The target is a pyridoxamine 5'-phosphate oxidase N-terminal domain-containing protein from Gammaproteobacteria: MTEQNNQVPKTDDGADLVAEVRDFIATRKLLNLASLAEDGQPHASTAPFLAADGNFYLYVSDLSEHAANLKTNSKASVIFNADEADTKQAFARLRVTFNVAASMIERGGEAFQNRIEQLREKFGPVMDHLKDLEDFNLFELKPSAGRYVKGFGRAYALEGLEKQVALHLKDGHKEKKSDAA

The starting design, a 70-residue minibinder, is the first lead: SGAERAAAARALRAVLPDSPLSEEEMVTAFENMSGDDFFEFMFSLDLGDDPDRNEGLKILIDYYRKIKNQ

Predicted structure:
Amino acid sequence: MTEQNNQVPKTDDGADLVAEVRDFIATRKLLNLASLAEDGQPHASTAPFLAADGNFYLYVSDLSEHAANLKTNSKASVIFNADEADTKQAFARLRVTFNVAASMIERGGEAFQNRIEQLREKFGPVMDHLKDLEDFNLFELKPSAGRYVKGFGRAYALEGLEKQVALHLKDGHKEKKSDAA
Amino acid sequence: SGAERAAAARALRAVLPDSPLSEEEMVTAFENMSGDDFFEFMFSLDLGDDPDRNEGLKILIDYYRKIKNQ
């Protein structure tokens, strides 16, 4: 019965959009971050990051403004852009955005050690110099509402990195599809 | 200290050997980096197995933290 519901229009991509988003994010070493100072002032920055298990991870010093911001306000936003030099048309530039919620991962646990090892794999020996400095903080950024744009008229709503939602271009209020078809 | 600053200047040359800046210009620019920019710079360096670059990075991290925490 449920497998025969061909009345719902297929997305024109037919593809696993979340896999496309993960592949694009995997090409990046930096994310763009919008964070909030304690007084509400927006702060725009870039940061090295790790994508793993549907989340983003930052390992940042107390000396950085974005670390101070994330400690006092867990709400932030991230964007990943393709480089303009790699894009034939400005409107075709790939971009992915997410609202994120920041939380700190405490030192001394397996979760902390696993992410430090993954950061070491991504960025190399710099992590050997930073990993034991206690004025550095590991933040987990958990993504929620997101948007993937891959061209004019090709924008899609996302729910985190693990789920695909309905094609944004289709008319109406299509419900999110949490388990892929 | 002056000795620590001089070590940082030499470390900057080790990690940026092709920079047209003098050592004094490099260390002055480094001292004025924001925390966000400094740590992005650190993550951008290709250290490889070069022991001079790895030691240079350690010196730079220690120096920056010292001058910004004091």

The site runs from the target's polar His43, Glu65 and His66 across a hydrophobic surface that includes Pro48, Phe123, Val126, Leu130 and Phe136. The binder's third helix lies along it, while the fourth meets target Leu63, His129, Leu133 and Asp135. All structures, and all effects on binding, are computed rather than measured.

## Mutant 1

What does the loop substitution L47N do?

Prediction: Binding is expected to stay about the same. Binder Leu47 rests against target Pro125 and Val126, whereas asparagine only grazes Pro125, so this hydrophobic contact seems dispensable. Leu47 stays.

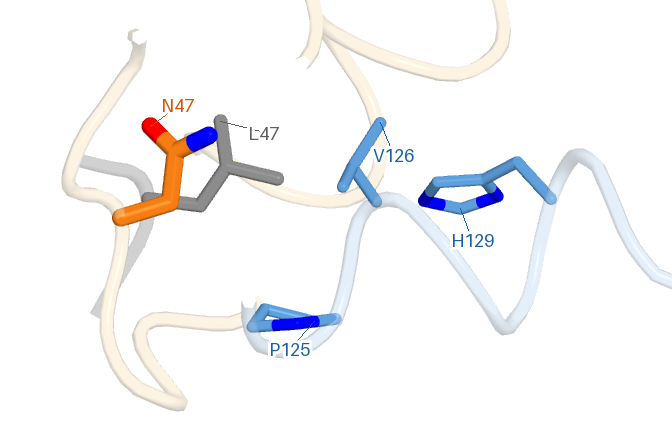
L47N, with the old side chain gray, the new one orange, and target Pro125, Val126 and His129 blue. Each close-up shows one of several predicted models, with close polar atoms joined by dashes; some don't hold up in repeat predictions, and the text doesn't count them.

## Mutant 2

How does F43K/R65K fare?

Prediction: It is predicted to bind worse and is dropped. Binder Phe43 nestles among target Pro48, Phe123, Val126, Met127 and Leu130, while Arg65 touches target Leu133 and forms a salt bridge with Asp135. The mutant cannot be placed reliably. Burying a charge at 43 is a plausible cause, though neither substitution is tested alone.

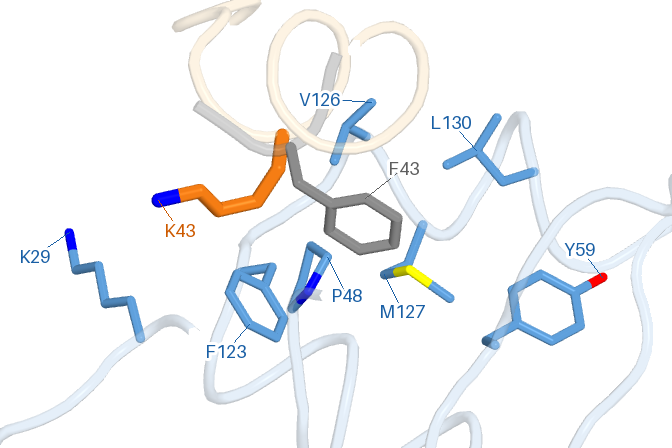
F43K amid target Pro48, Phe123, Val126, Met127 and Leu130.

## Mutant 3

What follows from N54V/I61F in the fourth helix?

Prediction: A weaker binder is expected, and the current lead stands. Binder Asn54 hydrogen-bonds to target His129, and Ile61 lies against His129 and Leu130. The mutant's pose is uncertain, but valine's side chain cannot hydrogen-bond, and phenylalanine may be too bulky.

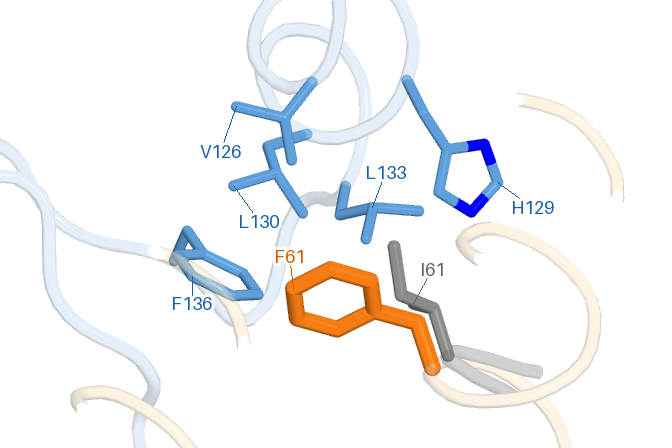
I61F near target His129, Leu130 and Leu133.

## Mutant 4

Does V27L, in the second helix, matter?

Prediction: Modelled binding is essentially unchanged. Neither side chain keeps contact with the target, and Val27 remains.

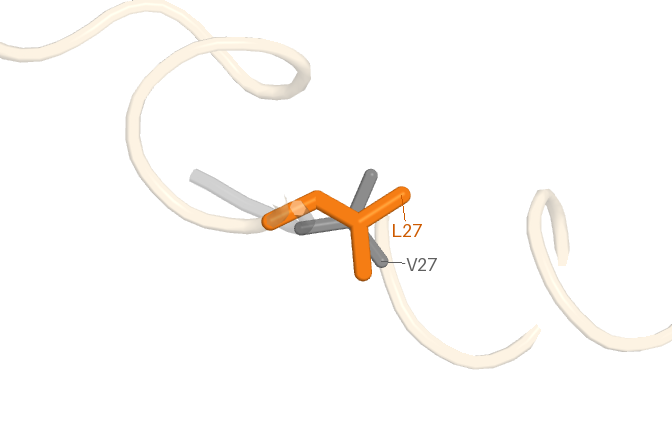
V27L, with no target residue close enough to draw.

## Mutant 5

What about S34T, in a loop?

Prediction: It is expected to bind about as well as the current lead. Threonine adds a methyl group but, like serine, makes no lasting target contact. Ser34 is kept.

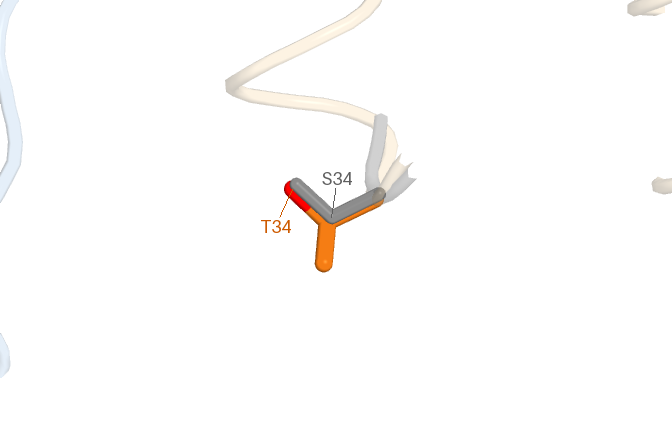
S34T, with no target residue nearby.

## Mutant 6

How does K58Q/K68E affect binding?

Prediction: No real change is predicted, and neither substitution is adopted. On the binder's fourth helix, Gln58 hydrogen-bonds to target His129, which lysine only brushed. Glu68 leans on target Leu63 as lysine did, suggesting that this contact does not need a positive charge.

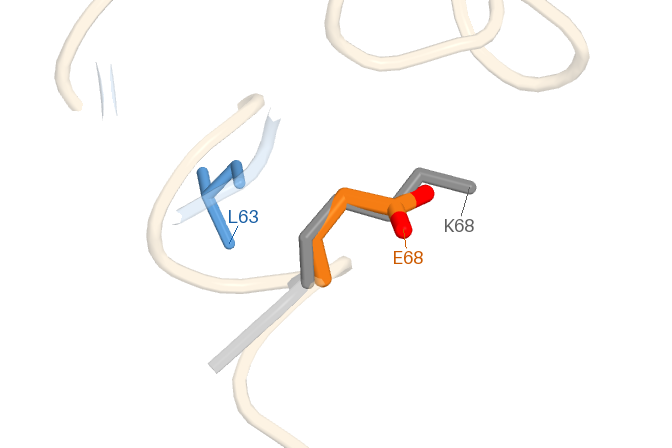
K68E beside target Leu63.

## Mutant 7

What happens with E40I/I61A?

Prediction: Computed binding is comparable, so the current lead stays. Binder Glu40 touches target Leu30 and hydrogen-bonds to Thr46; isoleucine simply rests on Thr46. Ala61 gives up target His129 and Leu130, and binder Lys68 leaves Leu63. Neither replaced side chain appears essential, although a gain could be masking a loss.

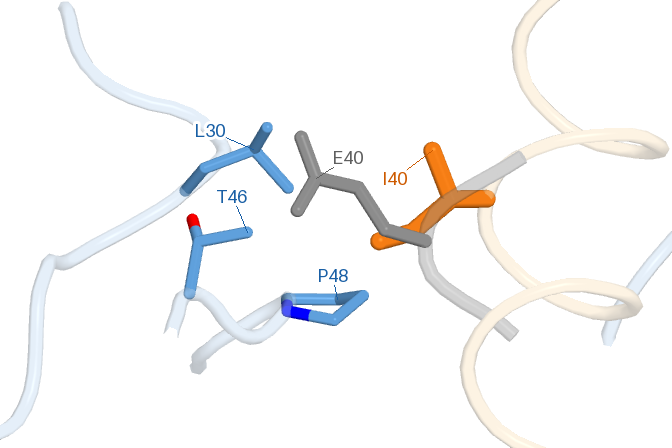
E40I with target Leu30, Thr46 and Pro48.

## Mutant 8

What do the aromatic substitutions N54F/I61W bring?

Prediction: This mutant is expected to be a weaker binder and is discarded. No dependable pose shows what becomes of the contacts with target His129 and Leu130. As in mutant 3, binder position 54 loses its polar group while 61 grows, and either could be responsible.

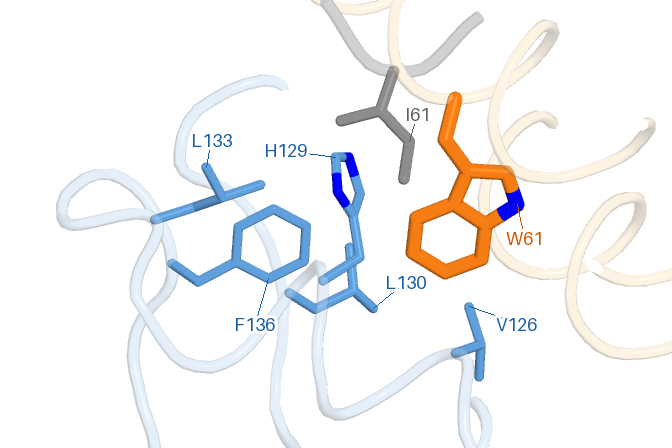
I61W near target His129, Leu130 and Phe136.

## Mutant 9

What comes of D36E, in the third helix?

Prediction: It is predicted to bind far better and becomes the current lead. Binder Asp36 hydrogen-bonds to target His43 and the backbone of Glu65 and His66. Glu36 keeps those bonds and extends its packing from His66 alone to His43, Ser64 and Glu65 as well. The extra methylene probably seats the carboxylate more snugly in this polar pocket.

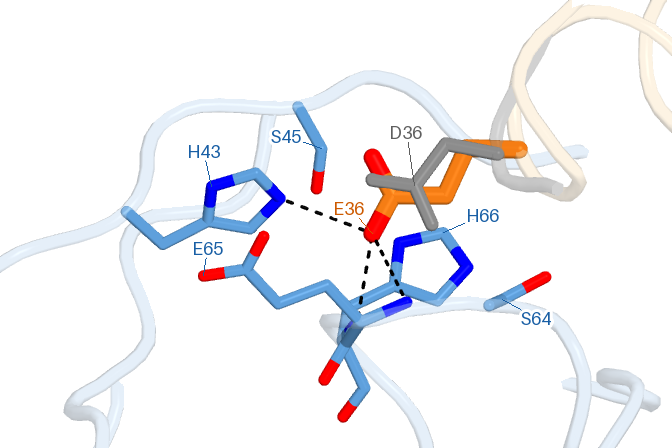
D36E among target His43, Ser64, Glu65 and His66.

## Mutant 10

How does E36A/L57H compare?

Prediction: It is predicted to bind worse and is not kept. Binder Ala36 loses the glutamate's hydrogen bonds and only skims target Ser64 and His66. His57 retains leucine's contacts with target Val126 and His129 and adds a hydrogen bond to the latter. The missing carboxylate is therefore the likelier cause.

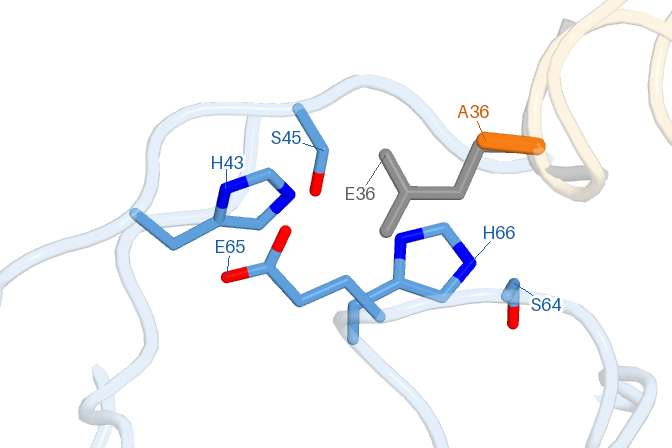
E36A with target His43, Ser64, Glu65 and His66.

## Mutant 11

What is the effect of E40D/Y64Q?

Prediction: A far weaker binder is expected, and the current lead holds. The mutant has no trustworthy pose. Binder Asp40 may fall short of target Thr46, and Gln64 lacks the ring that covered target Leu63. Mutant 7 tolerated losing the Thr46 hydrogen bond, so that loss alone is an unlikely explanation.

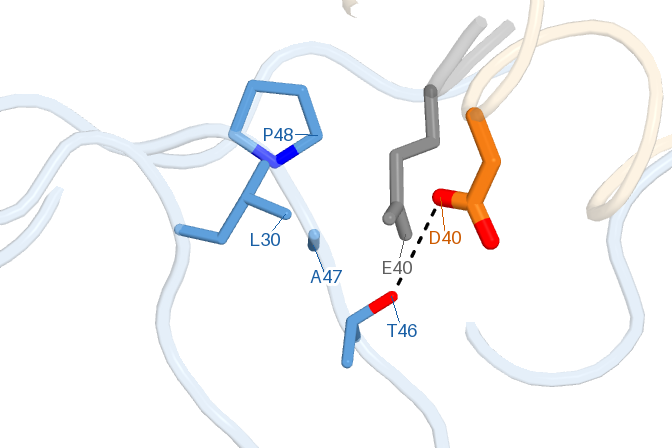
E40D near target Leu30, Thr46 and Pro48.

## Mutant 12

Does M42I, in the third helix, shift anything?

Prediction: Binding is predicted to hold level, and Met42 stays. Either side chain only grazes target Val126. Nearby contacts reshuffle: binder Asn54 replaces Leu47 against target Pro125, and binder Lys58 meets His129.

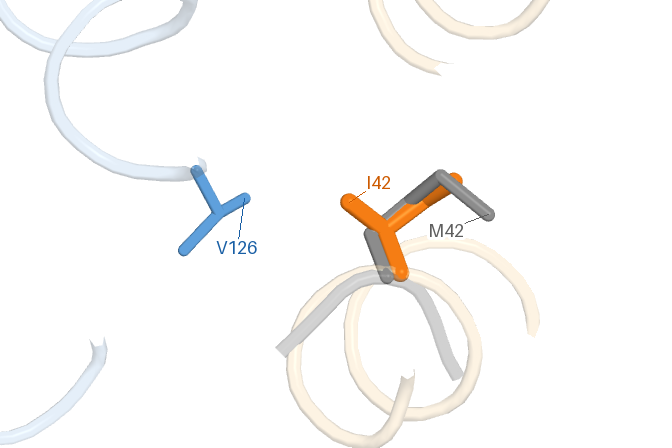
M42I beside target Val126.

## Mutant 13

How does F39L/N54H turn out?

Prediction: It is expected to be a stronger binder and becomes the current lead. Binder Phe39 lay against target Ser61, Leu63, Leu130 and Phe136; leucine instead meets Pro48 and Val60, while binder Met42 reaches Phe136. His54 hydrogen-bonds to target His129 and packs against both it and Pro125, as suits a polar ring. Either substitution could supply the gain.

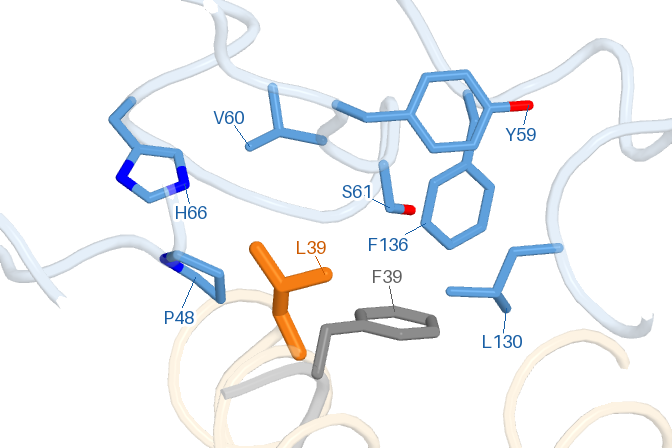
F39L among target Pro48, Val60, Ser61 and Phe136.

## Mutant 14

What does L16Q, in a loop, change?

Prediction: Expected binding is much the same. Neither residue holds a contact with the target, and Leu16 is retained.

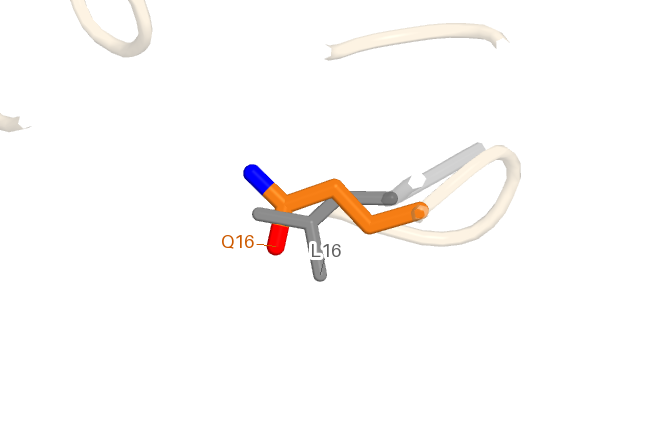
L16Q, with no target residue in drawing range.

## Mutant 15

Where does G35Y/H54I leave the design?

Prediction: It is predicted to bind far worse and is set aside. Binder Tyr35 presses on target Ser61, Leu63 and Ser64, where glycine made little contact, but Ile54 lets go of target Pro125 and His129. Binder Leu39 and Met42 also lose former partners. Tyrosine may wedge the third helix out of place, and losing histidine may add to the cost.

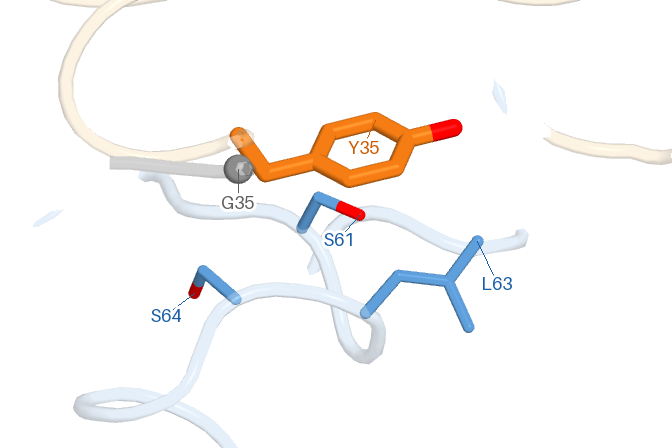
G35Y beside target Ser61, Leu63 and Ser64.

## Mutant 16

What results from L39V/L57V?

Prediction: A far stronger binder is expected, and it becomes the current lead. Binder Val39 keeps target Val60 and trades Pro48 for Ser61 and Phe136, while Val57 stays on target His129. Binder Glu36 gains a hydrogen bond to His66, Phe43 exchanges target Val126 for Tyr59, and Lys58 settles against His129. Smaller side chains may let both helices fit more closely, though the two effects cannot be separated.

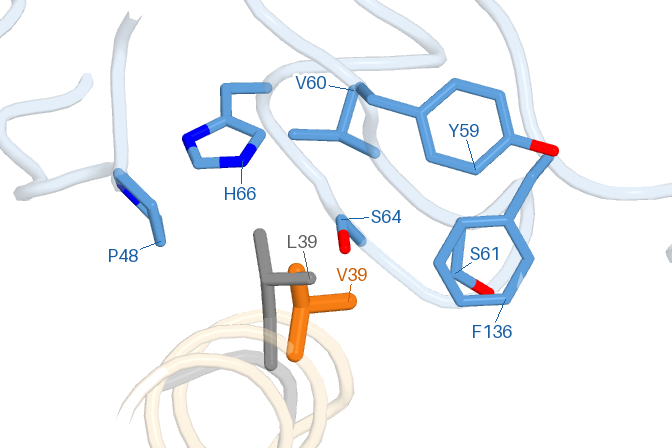
L39V with target Pro48, Val60, Ser61 and Phe136.

## What the target favors

The best design carries D36E/L57V together with F39V/N54H, and is predicted to bind far better than the start: SGAERAAAARALRAVLPDSPLSEEEMVTAFENMSGEDFVEFMFSLDLGDDPDRHEGVKILIDYYRKIKNQ

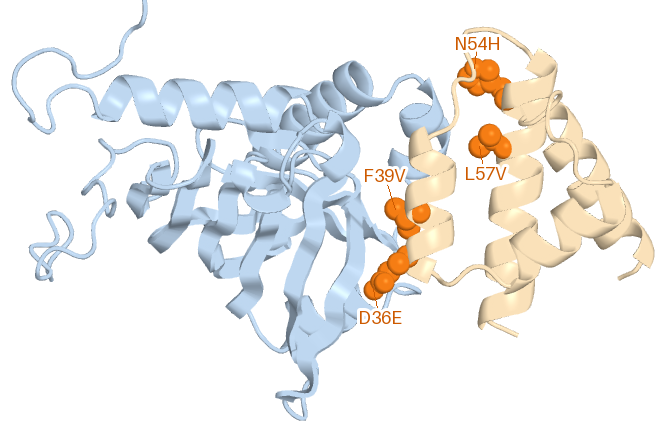
The final complex, with the target pale blue, the binder pale orange and side chains that differ from the start as orange spheres.

The predictions most clearly favor glutamate at binder position 36, hydrogen-bonded to target His43, His66 and the Glu65 backbone. From paired substitutions, they also favor compact valines at 39, against target Val60, Ser61 and Phe136, and at 57, against His129. Position 54 seems to suit a hydrogen-bonding residue, preferably histidine, and Phe43 fills the target's hydrophobic patch. Binder Tyr64 on target Leu63, and Arg65 paired with target Asp135, are prudent to keep.

The predictions argue against alanine at 36, lysine at 43, hydrophobic residues at 54, aromatic residues at 35 or 61, and the E40D/Y64Q combination, although each warning rests on double mutants. Substitutions away from the interface, at 16, 27 and 34, leave predicted binding about where it was.